A surface crowded with arginine and lysine poses two chemical problems for a binder: complementing the positive charges, and covering the hydrocarbon stems and nonpolar patches between them. This site, on a helix-turn-helix DNA binding protein from Emilbogenvirinae, was such a surface, and the binder was a 91-residue minibinder. All structures and binding outcomes here were predicted, not measured.

Target sequence: MNKREEGVMARTKNRGVLISLEQAAEVIGVHDYTLRRAVIEGMKSLRIAQTSGNHRRVYLDQILDNHDQIVSELSRRRENTRWEDKPVEIDPDKSGKLRQVLRETVDANTAAMELGVSRPTLRRWEREGKIVGTRPLGPKQVRYYRQSIEALADSQVVSA

Starting binder: HLTPAQELLAEIREYAREYSDDEEFASLARRIARRLARAIERNGGEASPEEVAELYREFERFKAQRPDPDEAIDDIMQEFEQLEVEIREEQ

The two are predicted to dock like this:
């Protein structure tokens, strides 16, 4: 039996974390209203997932992978649509730092898969200081630094 | 091989065991696990998105009744939301 079968296995499929449109706007670097209007009007560069409660969600990785395309579409829609109610508000320093942290980290499912442990074990290791986590999108969504995962994985494989 | 719904069921049962000193949470988790298990059986190994959404709302209601809800409740709620989306995309 390999170590991936010794406890509750991490999920075999992982499409990344779902985030709200409000969080998505923050990661993109636009005002929440700007993104909501574009979504209602059928924007194409960001695929929307809906739940039965009609909550709009998006996969975070779409934004990280396609940021330039998304910003380009939002800019074009602003020019072609009279969005006179609110200006687009961009804080590129804050959103740029946020995106950098998100790229330097992975979600909990990915970390658990890479380390061959369950999510509860991973949370215990964080509390014990064995792995470094951060919560850039709020307290509900822990992410783990790639360097910390690599360091921990290397310490588990090092022979005496 | 487990389906995504079966994987979530196993995870909820682990949370119930790890949080056994919080009887209100552990009792809820066990109750939800039984309901998810029945939904999986009714649907041949998966659950319907409507059944998954109802279970999400049970955790949401429980969270709303607590003054300082444990972070694990949010983790589980996110897993139910993820499962619902995955099921809808497979349909």
């Amino acid at each position: 039996m390999n170590k991936r079968e010794e406890g509750v296995m991490a999920r075999t499929k992982n499409r990344g974390v779902l985030i709200s449109l409000e969080q998505a706007a923050e990661v993109i670097g636009v005002h929440d209203y700007t993104l909501r209007r574009a979504v209602i009007e059928g924007m194409k560069s960001l695929r929307i997932a809906q739940t039965s409660g009609n909550h709009r969600r998006v996969y975070l990785d779409q934004i990280l992978d396609n940021h330039d395309q998304i910003v380009s579409e939002l800019s074009r829609r602003r020019e072609n649509t009279r969005w006179e109610d609110k200006p687009v508000e961009i804080d590129p320093d804050k959103s740029g730092k946020l995106r950098q942290v998100l790229r330097e980290t992975v979600d909990a499912n990915t970390a658990a898969m890479e380390l061959g442990v369950s999510r509860p074990t991973l949370r215990r290791w964080e509390r014990e200081g064995k792995i470094v986590g951060t919560r850039p999108l709020g307290p509900k969504q822990v992410r783990y630094y790639r360097q910390s995962i690599e360091a921990l994985a290397d310490s588990q494989v090092v022979s005496a | 091989h487990l389906t995504p719904a079966q994987e979530l069921l196993a995870e909820i049962r682990e949370y119930a065991r790890e949080y056994s000193d919080d009887e209100e949470f552990a009792s809820l988790a066990r109750r939800i696990a039984r309901r998810l298990a029945r939904a999986i059986e009714r649907n041949g190994g998966e659950a319907s998105p409507e059944e998954v959404a109802e279970l999400y709302r049970e955790f949401e209601r429980f969270k709303a009744q607590r003054p300082d809800p444990d972070e694990a409740i949010d983790d589980i709620m996110q897993e139910f939301e993820q499962l619902e989306v995955e099921i809808r995309e497979e349909q």

The binder initially used mainly helices 1 and 4. On helix 1, E11 paired with target R119, while E14, Y15 and E18 gathered around target P120. Helix 4 offered a run of acids, with E71 and D75 reaching target R123, E79 target R119, E81 target R57, and E89 target R15 and R47. Each variant was built on the running best, and residues below are the binder's unless labelled as the target's.

Variant 1 combined A53→L and R57→Q, and predicted affinity decreased sharply. Both helix 3 positions had only grazed target S52, and afterwards the binder could not be placed reliably. Such light contacts did not explain so large a loss. A disturbance of the binder's own fold was possible, but neither mutation was tested alone.

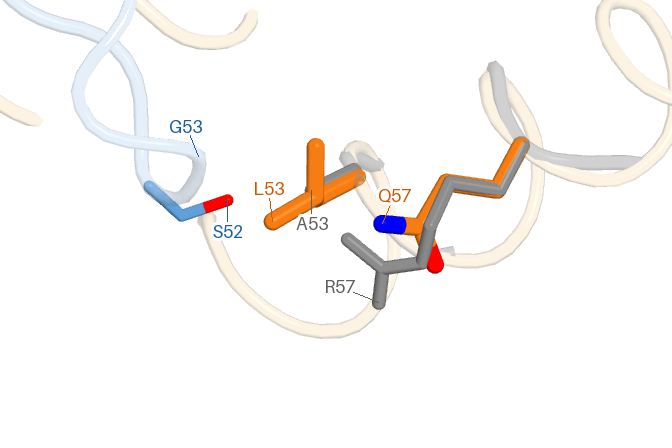
A53→L and R57→Q are overlaid on the earlier pose near target S52 and G53, with old side chains gray, new ones orange and target residues blue. These views use one predicted model apiece and draw its polar contacts as dashes; the text follows the consensus of the predictions, so the two can differ.

With E7→R and E86→I in variant 2, predicted affinity increased. On helix 1, E7 had brushed target R11, and on helix 4, E86 had formed a salt bridge with that same arginine. Neither replacement kept a consistent target contact, although Y15 now leaned against target R123. The bridge was evidently dispensable, and the binder may have settled better without it. Both mutations were carried forward.

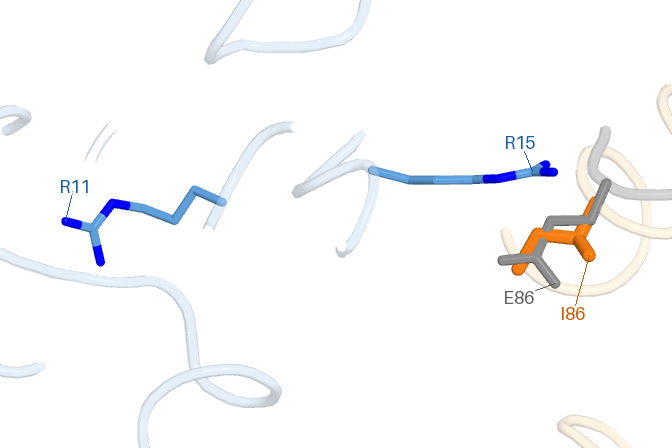
E86→I is shown with target R11 and R15.

Variant 3 made Y15→F and I86→W, giving a large decrease in predicted affinity. F15 still lay against target P120 and R123 but lacked the hydroxyl that had hydrogen-bonded to the arginine. W86 reached target R15, where isoleucine had found no stable partner, and D75 gained a salt bridge to target R123. The missing hydroxyl, the bulky indole or both may have outweighed those gains.

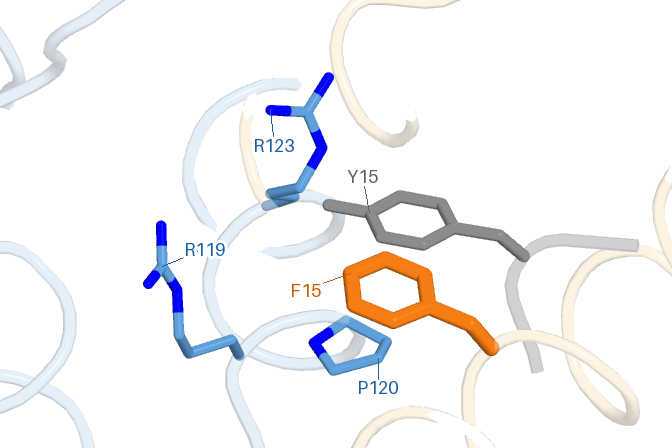
Y15→F is shown beside target R119, P120 and R123.

E11→Y and D74→Y came together in variant 4, and predicted affinity decreased. E11 had rested on target R119 and P120 and hydrogen-bonded to the arginine's backbone. Y11 stayed against the arginine but bonded to target N109 instead, while E14 lost its hydrogen bond to target T121. On helix 4, Y74 touched target K140 as the aspartate had. Removing two acids beside basic residues plausibly weakened the charge match.

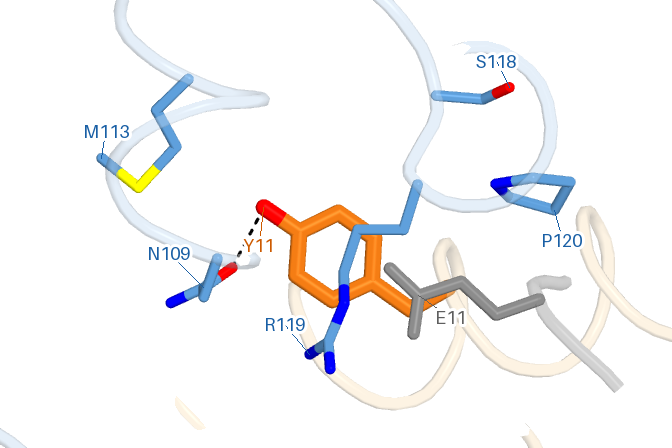
E11→Y is shown among target N109, M113, S118, R119 and P120.

Variant 5, with Y19→S and E71→D, decreased predicted affinity. On helix 1, Y19 had only skimmed target R127, and serine held no lasting contact. E71 had formed salt bridges with target R123 and R135, whereas D71 made just glancing contact with target R123 and K140. Aspartate keeps the charge but is one methylene shorter, so reach may have mattered. A new bridge from D74 to target K140 did not rescue the variant.

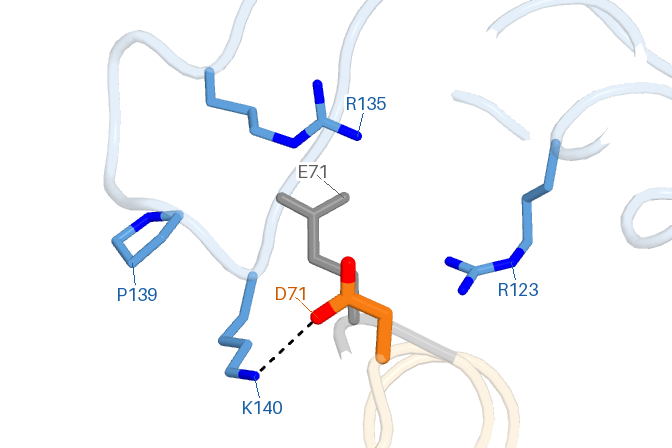
E71→D is shown with target R123, R135, P139 and K140.

In variant 6, E14→K accompanied E71→D, and predicted affinity decreased steeply. E14 had hydrogen-bonded to target S118 and T121 while touching target P120, and the mutated binder had no dependable docking position. Lysine cannot accept hydrogen bonds as a carboxylate does, and it brought positive charge toward a basic surface. That made it a likely contributor, although E71→D had also featured in a decrease without it.

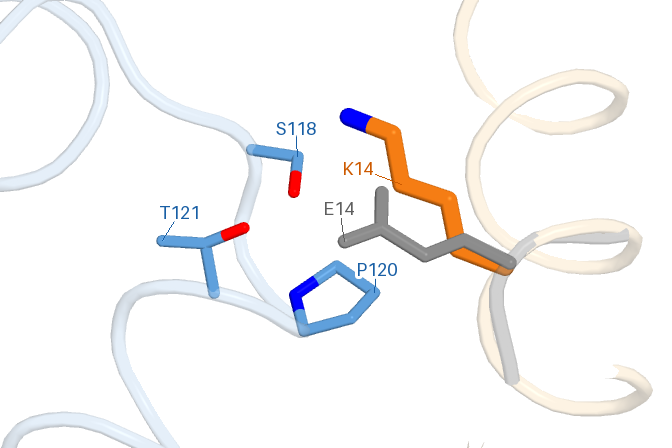
E14→K is superimposed on the earlier pose beside target S118, P120 and T121.

Variant 7 carried E79→P alone, which decreased predicted affinity. The glutamate had both lain along target R119 and paired with its charge. Proline kept the contact but not the salt bridge, and having no backbone NH, it probably also strained the middle of helix 4. E11 picked up a bridge to that arginine, while D70 lost one to target R123.

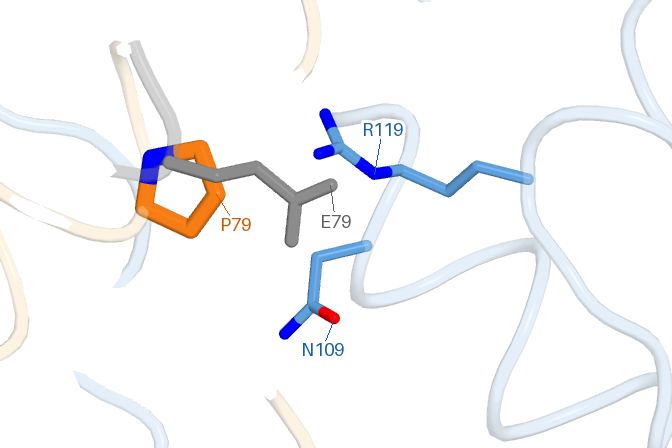
E79→P is shown next to target N109 and R119.

Pairing Y15→F with Q82→E in variant 8 brought a decrease in predicted affinity. F15 sat against target R119 and P120, without the tyrosine's bond to target R123. On helix 4, E82 stayed against target L18 but lost the glutamine's hydrogen bond to the backbone of target G16. Each mutation removed a hydrogen-bond donor, and the extra negative charge apparently could not compensate.

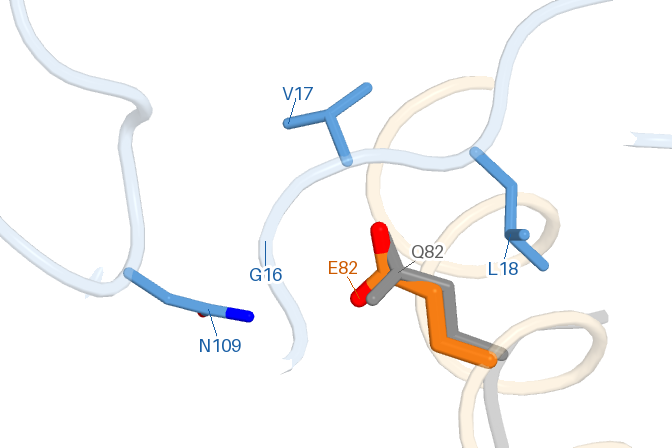
Q82→E is shown with target G16, V17, L18 and N109.

Variant 9 introduced E11→F and P49→V, and predicted affinity increased. F11 gave up the backbone hydrogen bond to target R119 but remained against that residue, and an aromatic ring can suit both an arginine's stem and its flat charged head. Elsewhere, E18 gained contact with target P120 and E71 nestled against target R123. Position 49 had no persistent target contact before or after, so any benefit from valine probably came through helix 3 itself. Their shares could not be separated, and both entered the running best.

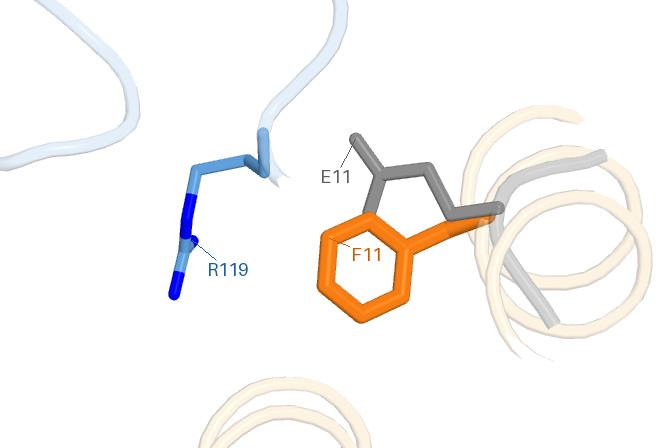
E11→F is shown at target R119, with the old binder overlaid on the new pose.

After Y15→W and E71→Q in variant 10, predicted affinity decreased. Y15 had by then been covering target R119 and P120, and the larger tryptophan kept only the proline. E71 had been bridging target R123 and R127, while neutral Q71 instead bonded to the backbone of target P139. D70 picked up both arginines, but this seemed a poor substitute for the earlier arrangement.

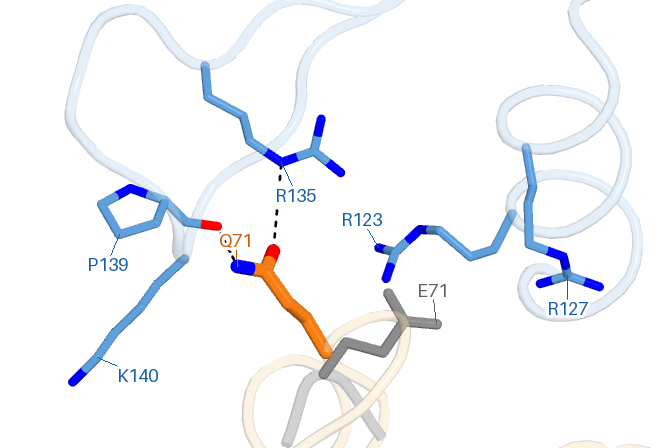
E71→Q is shown among target R123, R127, R135, P139 and K140.

The single mutation A72→P in variant 11 increased predicted affinity. Neither residue engaged the target consistently, but in the preceding loop D68 gained a salt bridge to target K140 and P69 settled against the same lysine. E81 lost some packing against target R57 while keeping its salt bridge. Proline is often well tolerated near the start of a helix, and here it may have steadied the loop leading into helix 4. This became the running best.

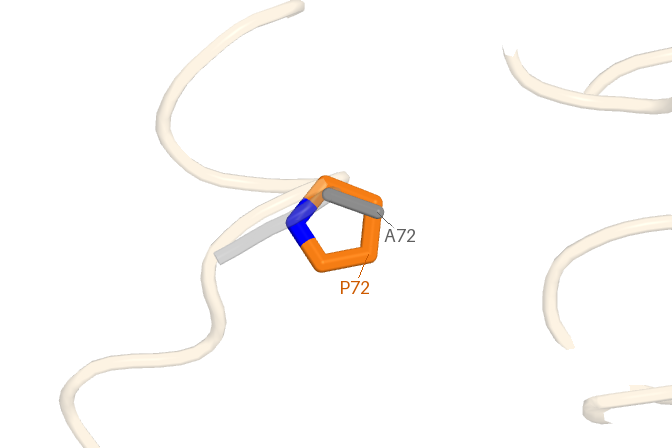
A72→P is shown with no target residue near enough to draw.

Variant 12 combined F11→Y with D68→E, and the decrease in predicted affinity was large. Y11 remained against target R119 and added a hydrogen bond to target N109. The longer E68 lost the salt bridge to target K140, and P69 also came away from that lysine. The loop may have needed aspartate's exact length, though the new hydroxyl at position 11 could have carried its own cost.

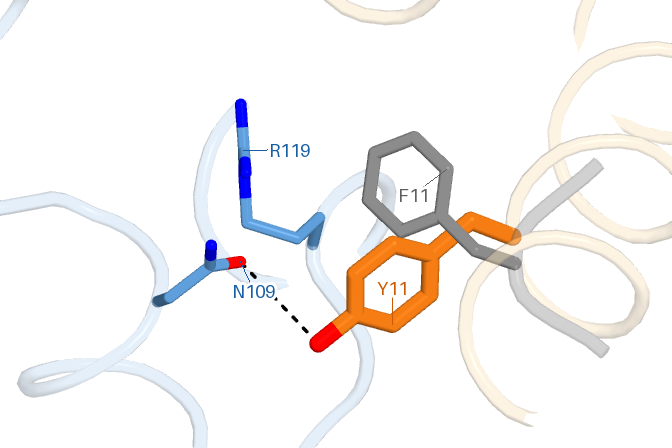
F11→Y is shown beside target N109 and R119.

With P69→L and E81→N, variant 13 sharply decreased predicted affinity. P69 had fitted against target P139 and K140, whereas leucine found no regular partner. N81 still touched target T51 but lost the glutamate's hydrogen bond to target H55 and its salt bridge to target R57, as might be expected of a shorter, neutral side chain. Two separate anchors appeared to have loosened at once.

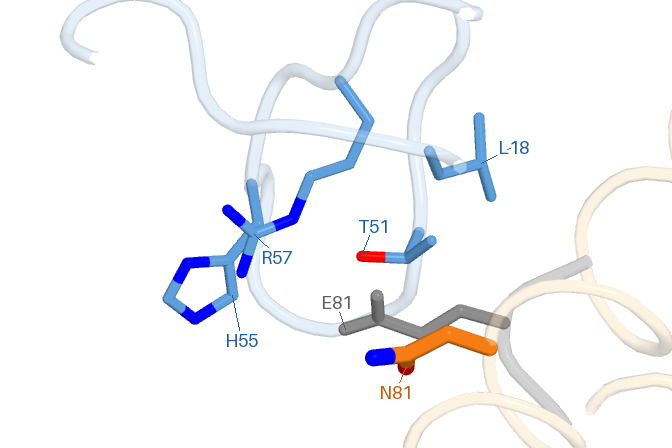
E81→N is shown with target L18, T51, H55 and R57.

H1→S, in variant 14, left predicted affinity essentially unchanged. The N-terminal histidine had no settled contact, and serine merely brushed target T12, consistent with a position peripheral to the interface. The running best kept H1.

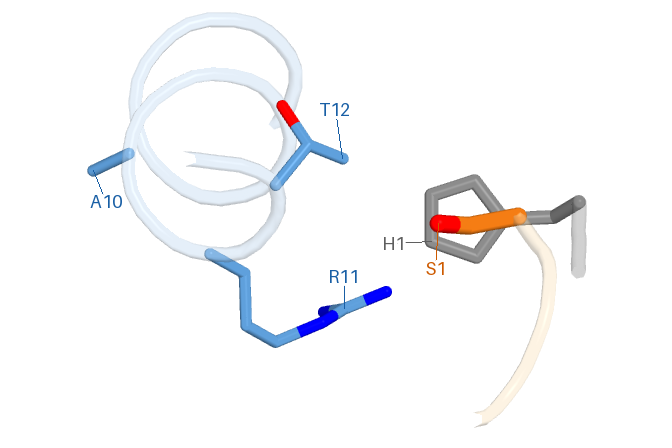
H1→S is shown near target A10, R11 and T12.

Variant 15 made E14→Y and R88→H, and predicted affinity decreased greatly. Y14 preserved the hydrogen bond to target S118 and added contact with target P120. Late in helix 4, H88 rested against target Q50, which the arginine had only grazed. These local gains did not explain the result, although Y15 did lose contact with target R119. Crowding on helix 1 or the missing charge at position 14 were possible causes.

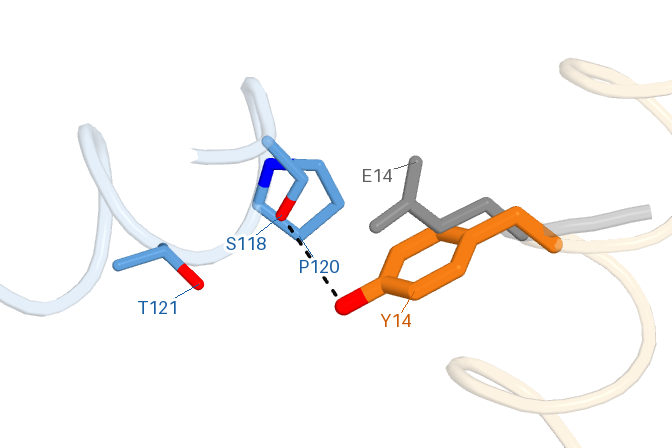
E14→Y is shown beside target S118, P120 and T121.

For E18→N and D74→E in variant 16, the result was a large decrease in predicted affinity. N18 stayed against target P120, though without the glutamate's charge. E74 kept its contact with target K140 and added a salt bridge, but Q78 lost its hydrogen bond to that lysine's backbone. The new ion pair may have been worth less than the backbone bond or the acid on helix 1.

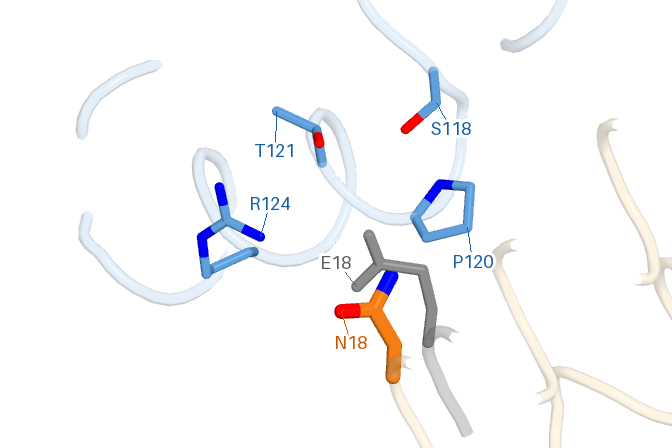
E18→N is shown with target S118, P120, T121 and R124.

Variant 17 carried D68→R and E89→A, and predicted affinity decreased. D68 had paired with target K140, and E89 with target R15 and R47. Neither replacement held on to the target, and P69 lost its contact with the lysine. Reversing one charge and deleting another probably weakened attraction at both ends of helix 4.

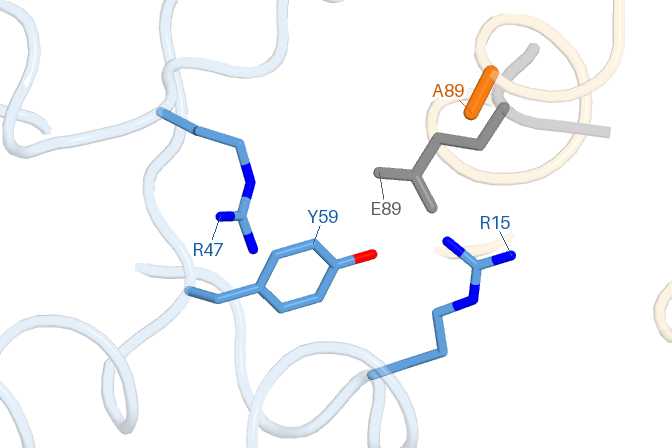
E89→A is shown near target R15, R47 and Y59.

When variant 18 joined F11→Y to I86→Q, predicted affinity decreased sharply. Y11 stayed against target R119 and this time hydrogen-bonded to it, while E14 no longer packed against target S118. I86 had come to lie along target R15 in the running best, and polar Q86 exchanged that for a faint touch on target T12. Lost nonpolar contact and a disturbed fit of helix 1 were both plausible contributors.

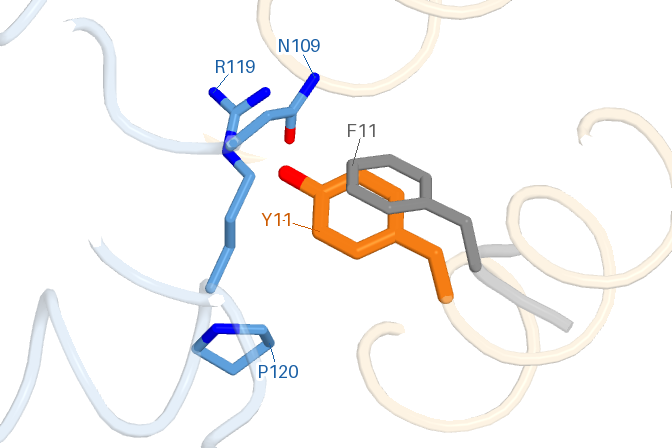
F11→Y is shown with target N109, R119 and P120.

The best design overall was variant 11, which carried E7→R, E11→F, P49→V, A72→P and E86→I. Its predicted affinity was far above that of the starting binder, and its interface was modelled with confidence.

Final binder: HLTPAQRLLAFIREYAREYSDDEEFASLARRIARRLARAIERNGGEASVEEVAELYREFERFKAQRPDPDEPIDDIMQEFEQLEVIIREEQ

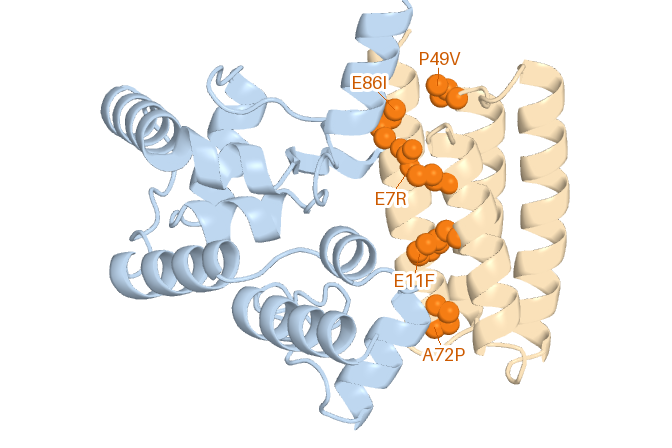
The whole final complex is shown with the target pale blue, the binder pale orange and the side chains that differ from the start as orange spheres.

Taken together, the predictions favored an acidic binder with a few well-placed nonpolar side chains, although most mutations came in pairs and individual preferences remained inferences. On helix 1, that meant phenylalanine at 11 against target R119, tyrosine at 15 over target R119 and P120, and glutamates at 14 and 18 beside target S118 and P120. Around target K140, they favored short acids at 68 and 74, proline at 69 and a backbone hydrogen bond from Q78, with P72 apparently supporting the loop.

Along helix 4, the favored pattern was glutamate at 71, 79, 81 and 89, reaching target R123, R119, R57 and the R15/R47 pair respectively. An amide at 82 bonded to the backbone of target G16, and isoleucine at 86 lay along target R15. E84 on target T51 and S52, and V85 on target L18, A49 and Y59, also carried the interface but were never varied.

The predictions disfavored variants that neutralized, reversed or resized the acids at 14, 18, 68, 71, 74, 81 or 89, put proline in the middle of helix 4, placed tyrosine at 11, replaced Y15, or changed the binder's A53 and R57 together. An added hydrogen bond or salt bridge was often not enough to increase predicted affinity when existing contacts were lost along with it.